# Nanobody Recognition of a Bacterial NAD(P)-Dependent Oxidoreductase

The target is an NAD(P)-dependent oxidoreductase from Bacteria; the binder is a nanobody, and residues are numbered sequentially along each chain.

Target sequence: MDAAIGGAVRELGPLGILVNAAGILDGYAPVTELTPAVWERVIAINLGGTFYACKRALMDMAAARRGRIVNIASVAGLVGSGGGPAYTASKHGVVGLTKHLAITHAAQGITVNAICPGAVQTGLRANTVRILGADAPVMRGIVGDDAAVKAITPAERRGTIEEIAASAVFLAGEAASYVTGHTLVVDGGWTAR

Starting nanobody: QVQLQESGGGSVQAGGSLTLSCAASGYTSSIYVMGWFRQAPGKENEGVAAINFRRNKGTYADSVKGRFTISRDNAKDTVYLRMNSLKPEDTAIYYCASYLEIGGRPSLTPYWGQGTQVTVSS

Structure prediction before any mutation:
Amino acid sequence: MDAAIGGAVRELGPLGILVNAAGILDGYAPVTELTPAVWERVIAINLGGTFYACKRALMDMAAARRGRIVNIASVAGLVGSGGGPAYTASKHGVVGLTKHLAITHAAQGITVNAICPGAVQTGLRANTVRILGADAPVMRGIVGDDAAVKAITPAERRGTIEEIAASAVFLAGEAASYVTGHTLVVDGGWTAR
Amino acid sequence: QVQLQESGGGSVQAGGSLTLSCAASGYTSSIYVMGWFRQAPGKENEGVAAINFRRNKGTYADSVKGRFTISRDNAKDTVYLRMNSLKPEDTAIYYCASYLEIGGRPSLTPYWGQGTQVTVSS
């Protein structure tokens, strides 16, 4: 995995916690306009990066028989209308991986969960541009459209990084020890309708 | 095929007003939201105004709140953006955007028009 595969991976060694927040967008292009190069980079970073981080962490967590993995997916990992084609595929892959690792490691005291955010104020657009450079797609979707977010989200606003972090803290804590394989939706009500 | 046709762009002096319009046609599902993005040179796209077709309610970015008003002609799939108290920083290409209903919820990927230039001179 090259240095361009980035994002926030946070591992708290003595606590046995991994939070995978890496990701880039595909620009919300129609499938007929999405280049194979952007497709491959989105899959490699969003899904591949999550896989490699989980693989590395699970070797240690299995030895310790204790661990918490929280993967930041998206509502695009649950429904088809939450993103562009590559982003949606990659996030569905992260949800699938989360469920598989959860059931195969539960007996070892390890939980594996996903958070599925809706529209959140993040660095995702900027990070996509930084990572892809000249290959960065024109951003067509909700990521830059605060007025539309207000119009289509029942909460009438974006979520905050702090709201996502609070959910991750819960899933990583002892109180969530019986929660595994879950997709916690944090989207201001967007998918509930 | 969804088509969005913008009109009403042009040049004005700072403090002036313009009204943009956008007519939508060719859609195969209901329009949920229509609105406006803008792209200034060297800046990220910014969605500035949107109207929810079910509630007939406009929403705005903080940068234009109080100065811009979005409205809809209920007899047509046409929306209008009345831009008052224009500033040089409002200079941009303005794109109409339409978010359709897919699977019972609004898509997060809009159809875009071709854009109309708004230039505000100091």

The structures are models, and every effect on binding reported here comes from a computed interface score, not from an experiment.

## CDR3 and CDR2 across the target's loops and helix

Y99R+T109Q changed two CDR3 residues of the starting design, the first parent. Once this double mutant was adopted, the binder was predicted to bind the target far more loosely. In the parent, Y99 lay against target I142 and A148 and hydrogen-bonded to D145, while T109 touched Y28. The mutant's placement was too uncertain to show what replaced these contacts. Loss of the tyrosine ring probably mattered, but the two mutations were not separated.

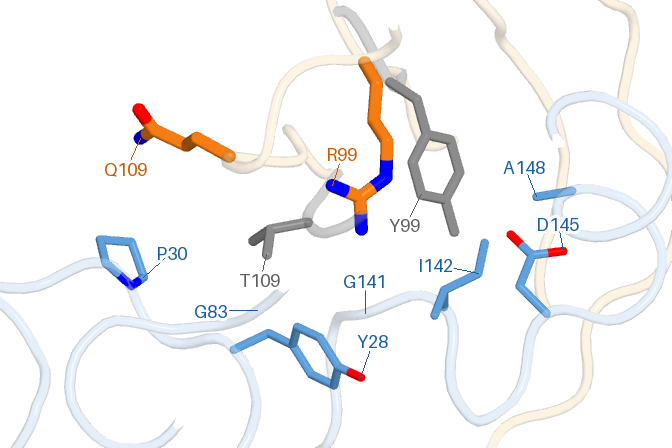
Y99R+T109Q, with the mutant laid onto the parent's pose, near target Y28, G141, I142, D145 and A148 (old side chains gray, new ones orange, target residues blue). The close-ups each come from a single predicted structure, whose polar contacts are dashed; some don't hold up in repeat predictions, and the text doesn't count them.

R55L+T59S altered two CDR2 residues. The pair could be thought of as a neutral change, with predicted binding about the same, and the parent was kept. R55 had formed a salt bridge with target E156, and L55 found no lasting partner. S59 still touched K150 and A151 but lost the side-chain hydrogen bond to the backbone of A147. K57 of the binder still paired with E156, which may have cushioned the loss.

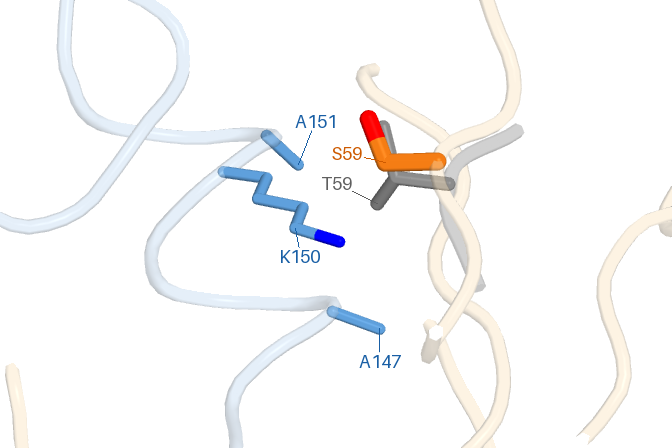
T59S beside target A147, K150 and A151.

A50L+L108F enlarged one side chain in CDR2 and one in CDR3. This mutant was expected to weaken binding, and the parent stood. L50 extended the contact with A147 to A148 and A151. F108 added Y28 and I152 to its neighbors, keeping its backbone hydrogen bond with S81 but losing the one with I142. These broader contacts do not explain the decline; crowding by the larger side chains is one possibility.

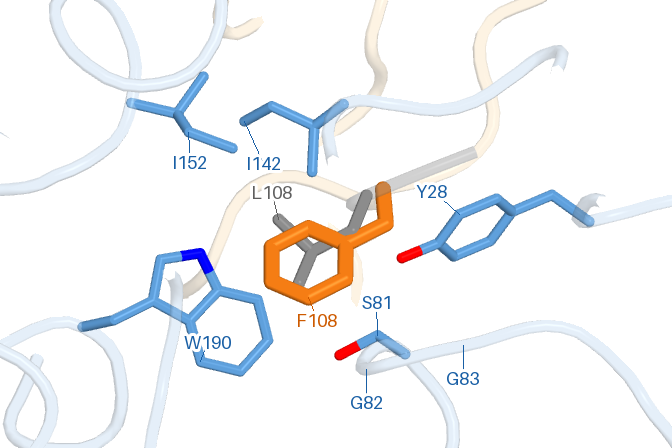
L108F among target Y28, S81, G82, G83, I142, I152 and W190.

## CDR1 and the charged edge of CDR2

Y32L+K57R paired a CDR1 mutation with one in CDR2. Swapping in both was predicted to leave the nanobody a weaker binder, so neither was kept. Y32 had rested on target I152 and hydrogen-bonded to R193, whereas L32 held no stable contact. R57 preserved the salt bridge with E156. The likelier cost was therefore at position 32, where leucine offers R193 no aromatic ring.

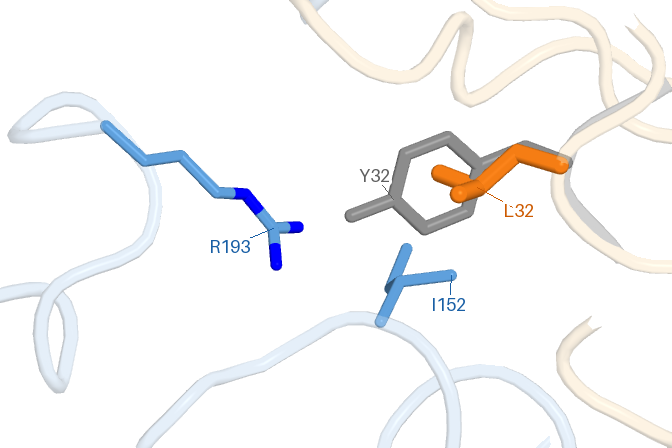
Y32L near target I152 and R193.

R55W+P106L joined a CDR2 mutation to one in CDR3. Scored as a pair, the verdict was strongly detrimental to predicted binding, and the parent remained. R55 had paired with E156, and P106 had sat against I152 and R193. No dependable pose emerged, so the new contacts are unknown. Since R55L had been tolerated alongside T59S, the missing charge alone is a doubtful explanation.

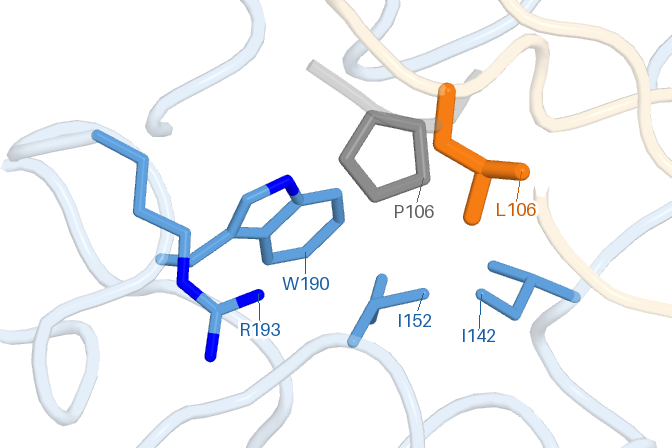
P106L near target I142, I152, W190 and R193.

T59Y+L108I again combined CDR2 and CDR3. The predicted outcome for engagement of the target was an improvement, and both mutations were carried into the new parent. Y59 kept K150 and A151, lost the hydrogen bond to the A147 backbone, and gained both packing and a hydrogen bond with E156. I108 touched Y28, S81, G82, G83 and I142, but gave up W190 and the backbone hydrogen bond with S81. The longer, aromatic Y59 plausibly helped by reaching E156, though the pair was not split.

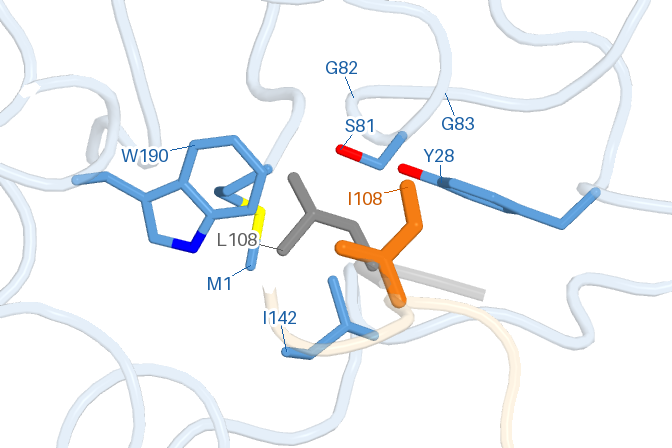
L108I with target Y28, S81, G82, G83, I142 and W190.

N52M+K57N replaced two polar CDR2 residues. Once they were adopted, the binder was predicted to bind the target far more loosely, and the parent was retained. N52's side chain had hydrogen-bonded to the backbone of A151, and K57 had formed a salt bridge with E156. The mutant's pose could not be trusted. Still, asparagine carries no charge with which to replace K57's salt bridge, a plausible part of the loss.

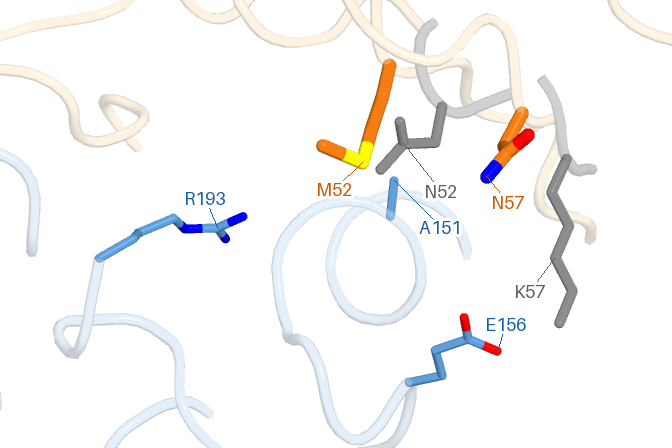
N52M+K57N near target A151, E156 and R193.

## Position 108 and the surrounding aromatics

Y32W+I108Y placed a larger aromatic residue in both CDR1 and CDR3. The pair could be thought of as an upgrade to predicted binding, and both mutations entered the new parent. Y32, which by then made only slight contact with I152 and R193, gave way to W32 resting on R193. Y108 spanned V75, G82, G118, I142, I152 and W190, formed backbone hydrogen bonds with S81 and I142, and used its side chain to hydrogen-bond to the backbone of A119. Tyrosine's mix of ring and hydroxyl suited these mostly nonpolar surroundings, a likely contributor to the gain.

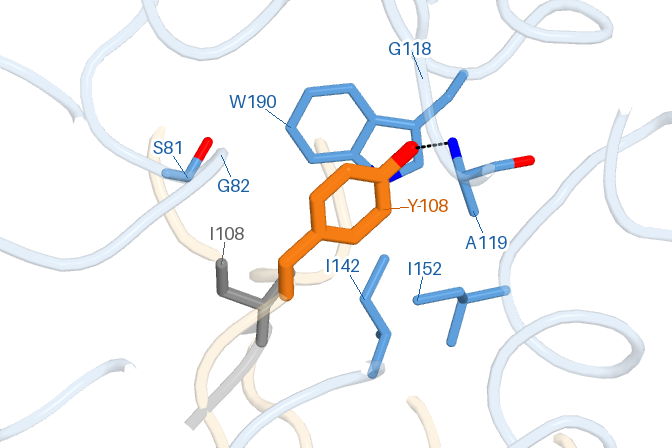
I108Y among target S81, G82, G118, A119, I142, I152 and W190.

I102L+Y108D changed two CDR3 residues. The mutant was expected to weaken binding, and the parent was kept. L102 lost I102's contact with S81. D108 retained only Y28 and I142 as packing partners, with a side-chain hydrogen bond to the G82 backbone and a backbone hydrogen bond with I142. A small, charged aspartate was probably a poor substitute for tyrosine's broad nonpolar contact.

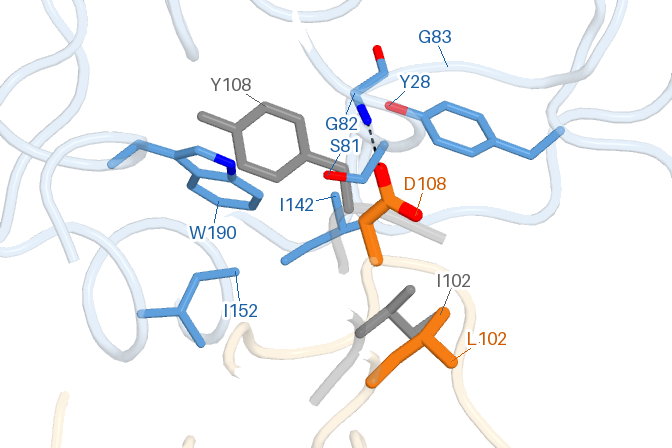
I102L+Y108D near target Y28, S81, G82, G83, I142, I152 and W190.

## CDR2 against the helix

N52Y+Y59S exchanged side chains of very different size within CDR2. Swapping in the pair was predicted to leave a far weaker binder, and the parent stood. N52 had hydrogen-bonded to the A151 backbone; Y59 had touched K150, A151 and E156 and hydrogen-bonded to E156. The mutant's arrangement was unresolved. Serine is too short to match tyrosine's reach, which may account for part of the loss.

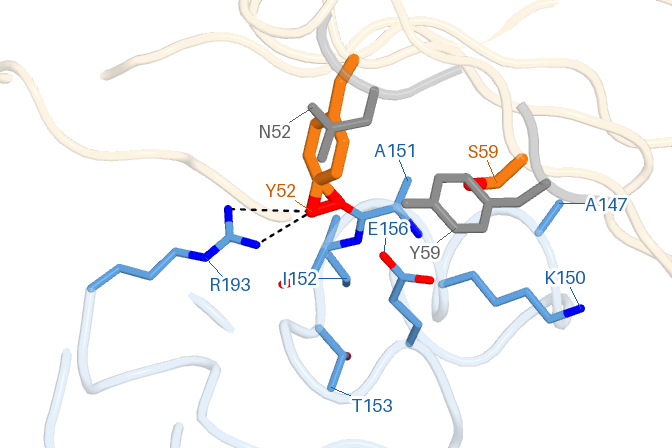
N52Y+Y59S near target A147, K150, A151, E156 and R193.

A50G+G104E affected CDR2 and CDR3. Scored together, they drew a strongly detrimental verdict for predicted binding, and neither was retained. A50 had packed against target A147, while G104 had only grazed R193. The model settled on no reliable pose. Glycine has no side chain with which to replace alanine's contact, but the contribution of E104 remains unknown.

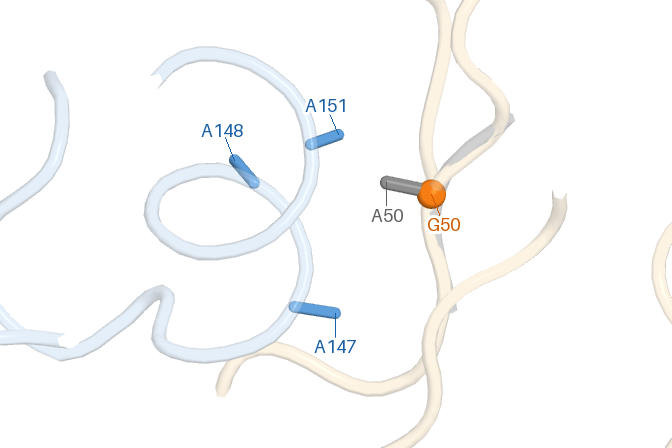
A50G near target A147, A148 and A151, with the mutant laid onto the parent's pose.

## CDR3 from Y99 to P110

Y99L+I102L put leucine at two CDR3 positions. The predicted outcome for engagement of the target was a large loss, leaving the parent unchanged. Y99 had packed against G141 and A148 and hydrogen-bonded to D145; L99 made only glancing contact with I142 and I152. L102 likewise brushed S81, where I102 had packed. Leucine's side chain cannot form the hydrogen bond to D145, a probable part of the cost.

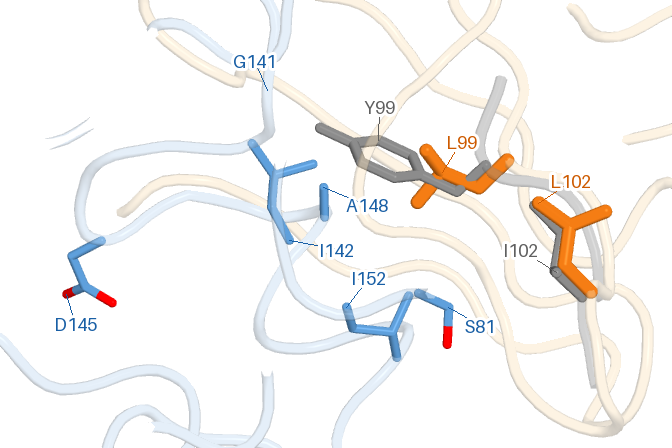
Y99L+I102L near target S81, G141, I142, D145, A148 and I152.

R105G+P106K changed adjacent CDR3 residues. Once both were adopted, the binder was predicted to bind the target far more loosely, and the parent remained. R105 had packed on W190 and hydrogen-bonded to the T191 backbone, but G105 made no lasting contact. P106 had touched I152 and R193; K106 instead brought a second positive charge close to R193. Repulsion there probably added to the loss of R105's contacts.

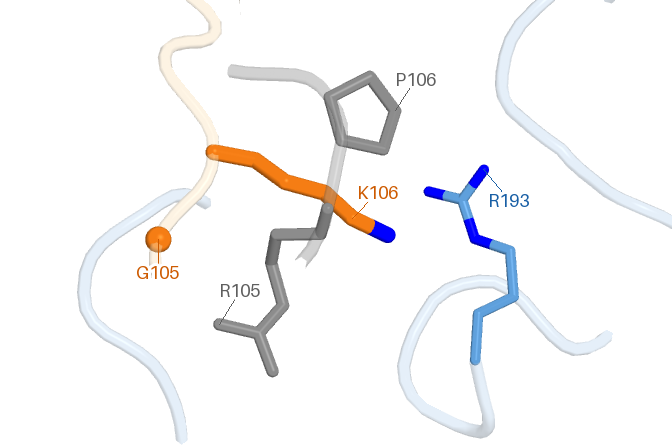
R105G+P106K near target R193, with the old binder laid onto the new pose.

K57R+P110Y combined CDR2 and CDR3 mutations. The pair could be thought of as a downgrade to predicted binding, and the parent was kept. R57 maintained the salt bridge with E156. Y110 kept P110's contact with G141, added R140, and hydrogen-bonded through its side chain to the G141 backbone. Y60 of the binder lost its backbone hydrogen bond to K150, but the contacts as a whole do not clearly explain the decline.

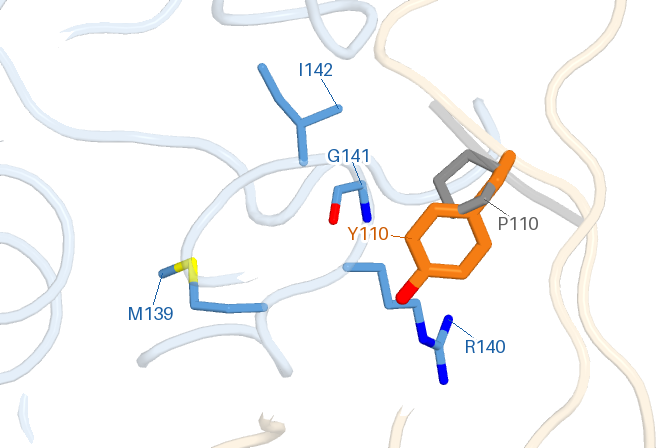
P110Y near target M139, R140, G141 and I142.

Y99S+Y108N removed two aromatic rings from CDR3. The mutant was expected to weaken binding greatly, and it did not replace the parent. S99 lost the contacts with G141, A148 and D145. N108 kept only G82, through packing and a side-chain hydrogen bond to its backbone. The smaller polar residues probably could not recover the tyrosines' nonpolar contact.

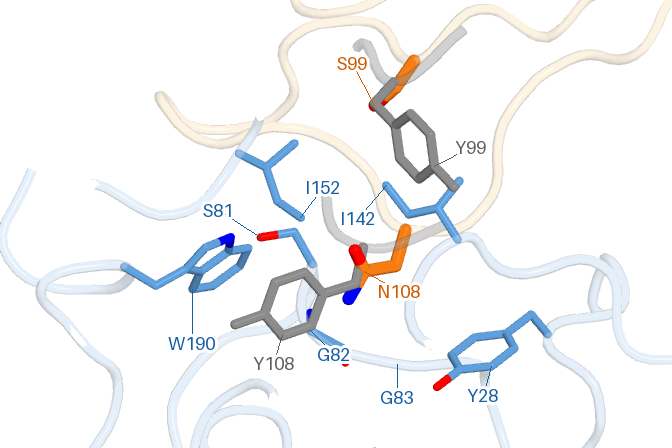
Y99S+Y108N near target Y28, S81, G82, G83, I142, I152 and W190.

## CDR2 and the CDR3 tip

A50V+N52W enlarged two CDR2 side chains. Swapping them in was predicted to leave a far weaker binder, so the parent stood. A50 had packed on A147, and N52 had hydrogen-bonded to the A151 backbone. The mutant yielded no trustworthy pose. Added bulk may have been hard to accommodate, but the result does not show at which position.

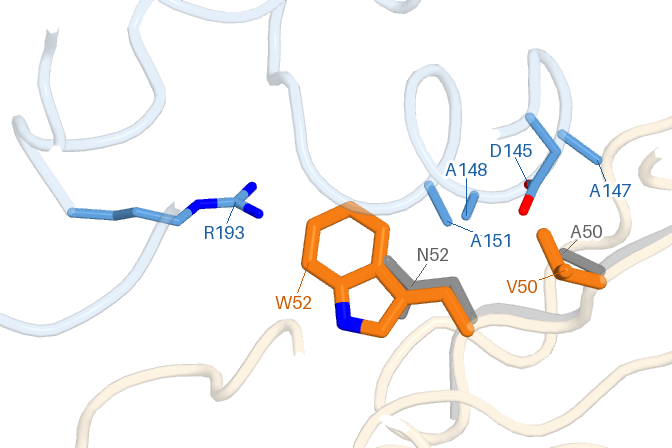
A50V+N52W near target D145, A147, A148, A151 and R193.

R55I+S107Y paired CDR2 with CDR3. Scored together, the verdict was detrimental to predicted binding, and the parent was retained. I55 lost the salt bridge with E156. S107's side-chain hydrogen bond to the S81 backbone was replaced by Y107 packing on S81, while Y108 lost V75 and G118. Uncharged isoleucine cannot pair with E156, a possible contribution to the decline.

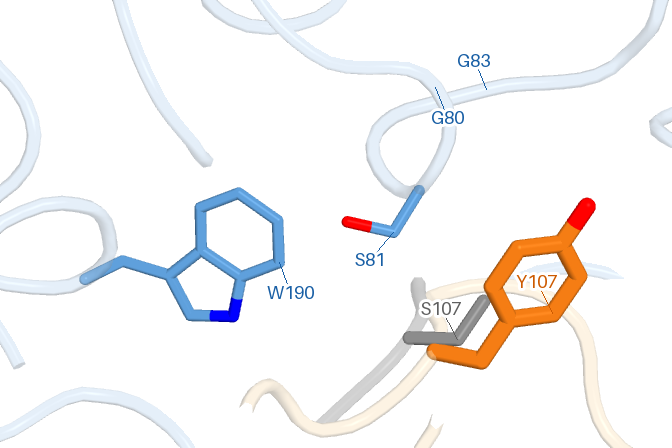
S107Y near target G80, S81, G83 and W190.

G104L+P106I introduced two nonpolar CDR3 side chains. The predicted outcome for engagement of the target was a large loss, and neither mutation was adopted. L104 packed on R193, which G104 had barely met. I106 kept I152 and the backbone hydrogen bond to W190 but lost R193. Y108 also lost its side-chain hydrogen bond to the A119 backbone. These modest changes do not fully explain so large a drop.

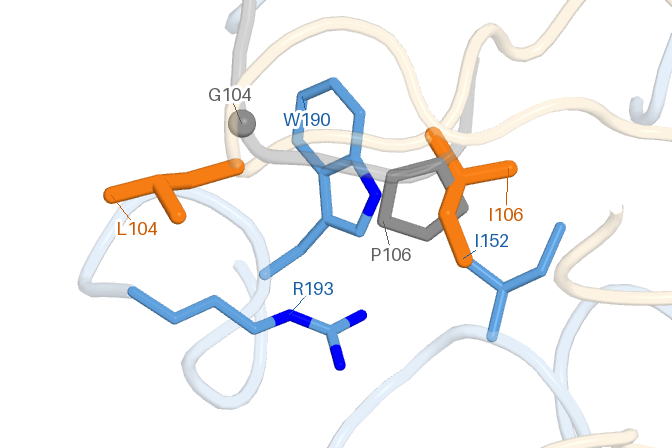
G104L+P106I near target I152, W190 and R193.

The overall best design was the parent carrying Y32W, T59Y and L108Y relative to the start, with predicted binding far better than the starting design's.

Final nanobody: QVQLQESGGGSVQAGGSLTLSCAASGYTSSIWVMGWFRQAPGKENEGVAAINFRRNKGYYADSVKGRFTISRDNAKDTVYLRMNSLKPEDTAIYYCASYLEIGGRPSYTPYWGQGTQVTVSS

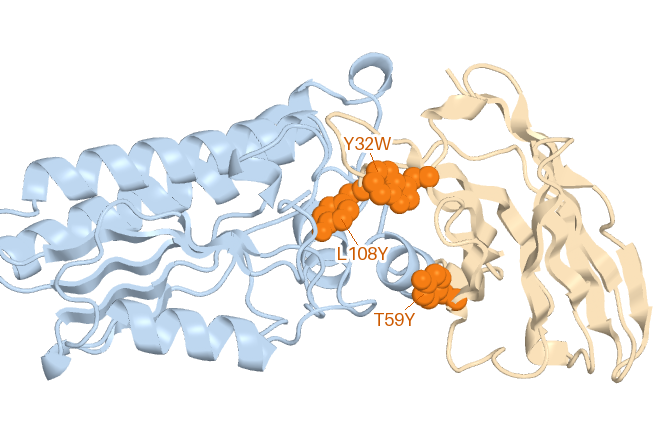
The whole final complex, with the target pale blue, the binder pale orange, and the side chains that differ from the start shown as orange spheres.

## What this target wants from a binder

The predictions favor an aromatic-rich CDR3. Position 108 wants tyrosine, which can cover target I142, I152 and W190 while hydrogen-bonding to the A119 backbone; aspartate and asparagine fared worse, each alongside another mutation. Position 99 also favors tyrosine, for packing and a hydrogen bond to D145: arginine, leucine and serine all accompanied large predicted losses.

Along CDR2, tyrosine at 59 suits K150, A151 and E156. Alanine at 50 and asparagine at 52 are best left alone, since every tested replacement was in a weaker mutant. K57 is a sensible partner for E156; arginine preserved that salt bridge without a predicted gain. R55 is less clear-cut, because its replacements ranged from neutral to strongly unfavorable in different pairs.

Near R193, the predictions favor tryptophan at 32 and proline at 106, and caution against placing lysine at 106. R105 appears worth keeping for W190 and the T191 backbone. Because mutations were tested in pairs, these are preferences for whole combinations, not proven effects of single residues, and actual binding remains unknown.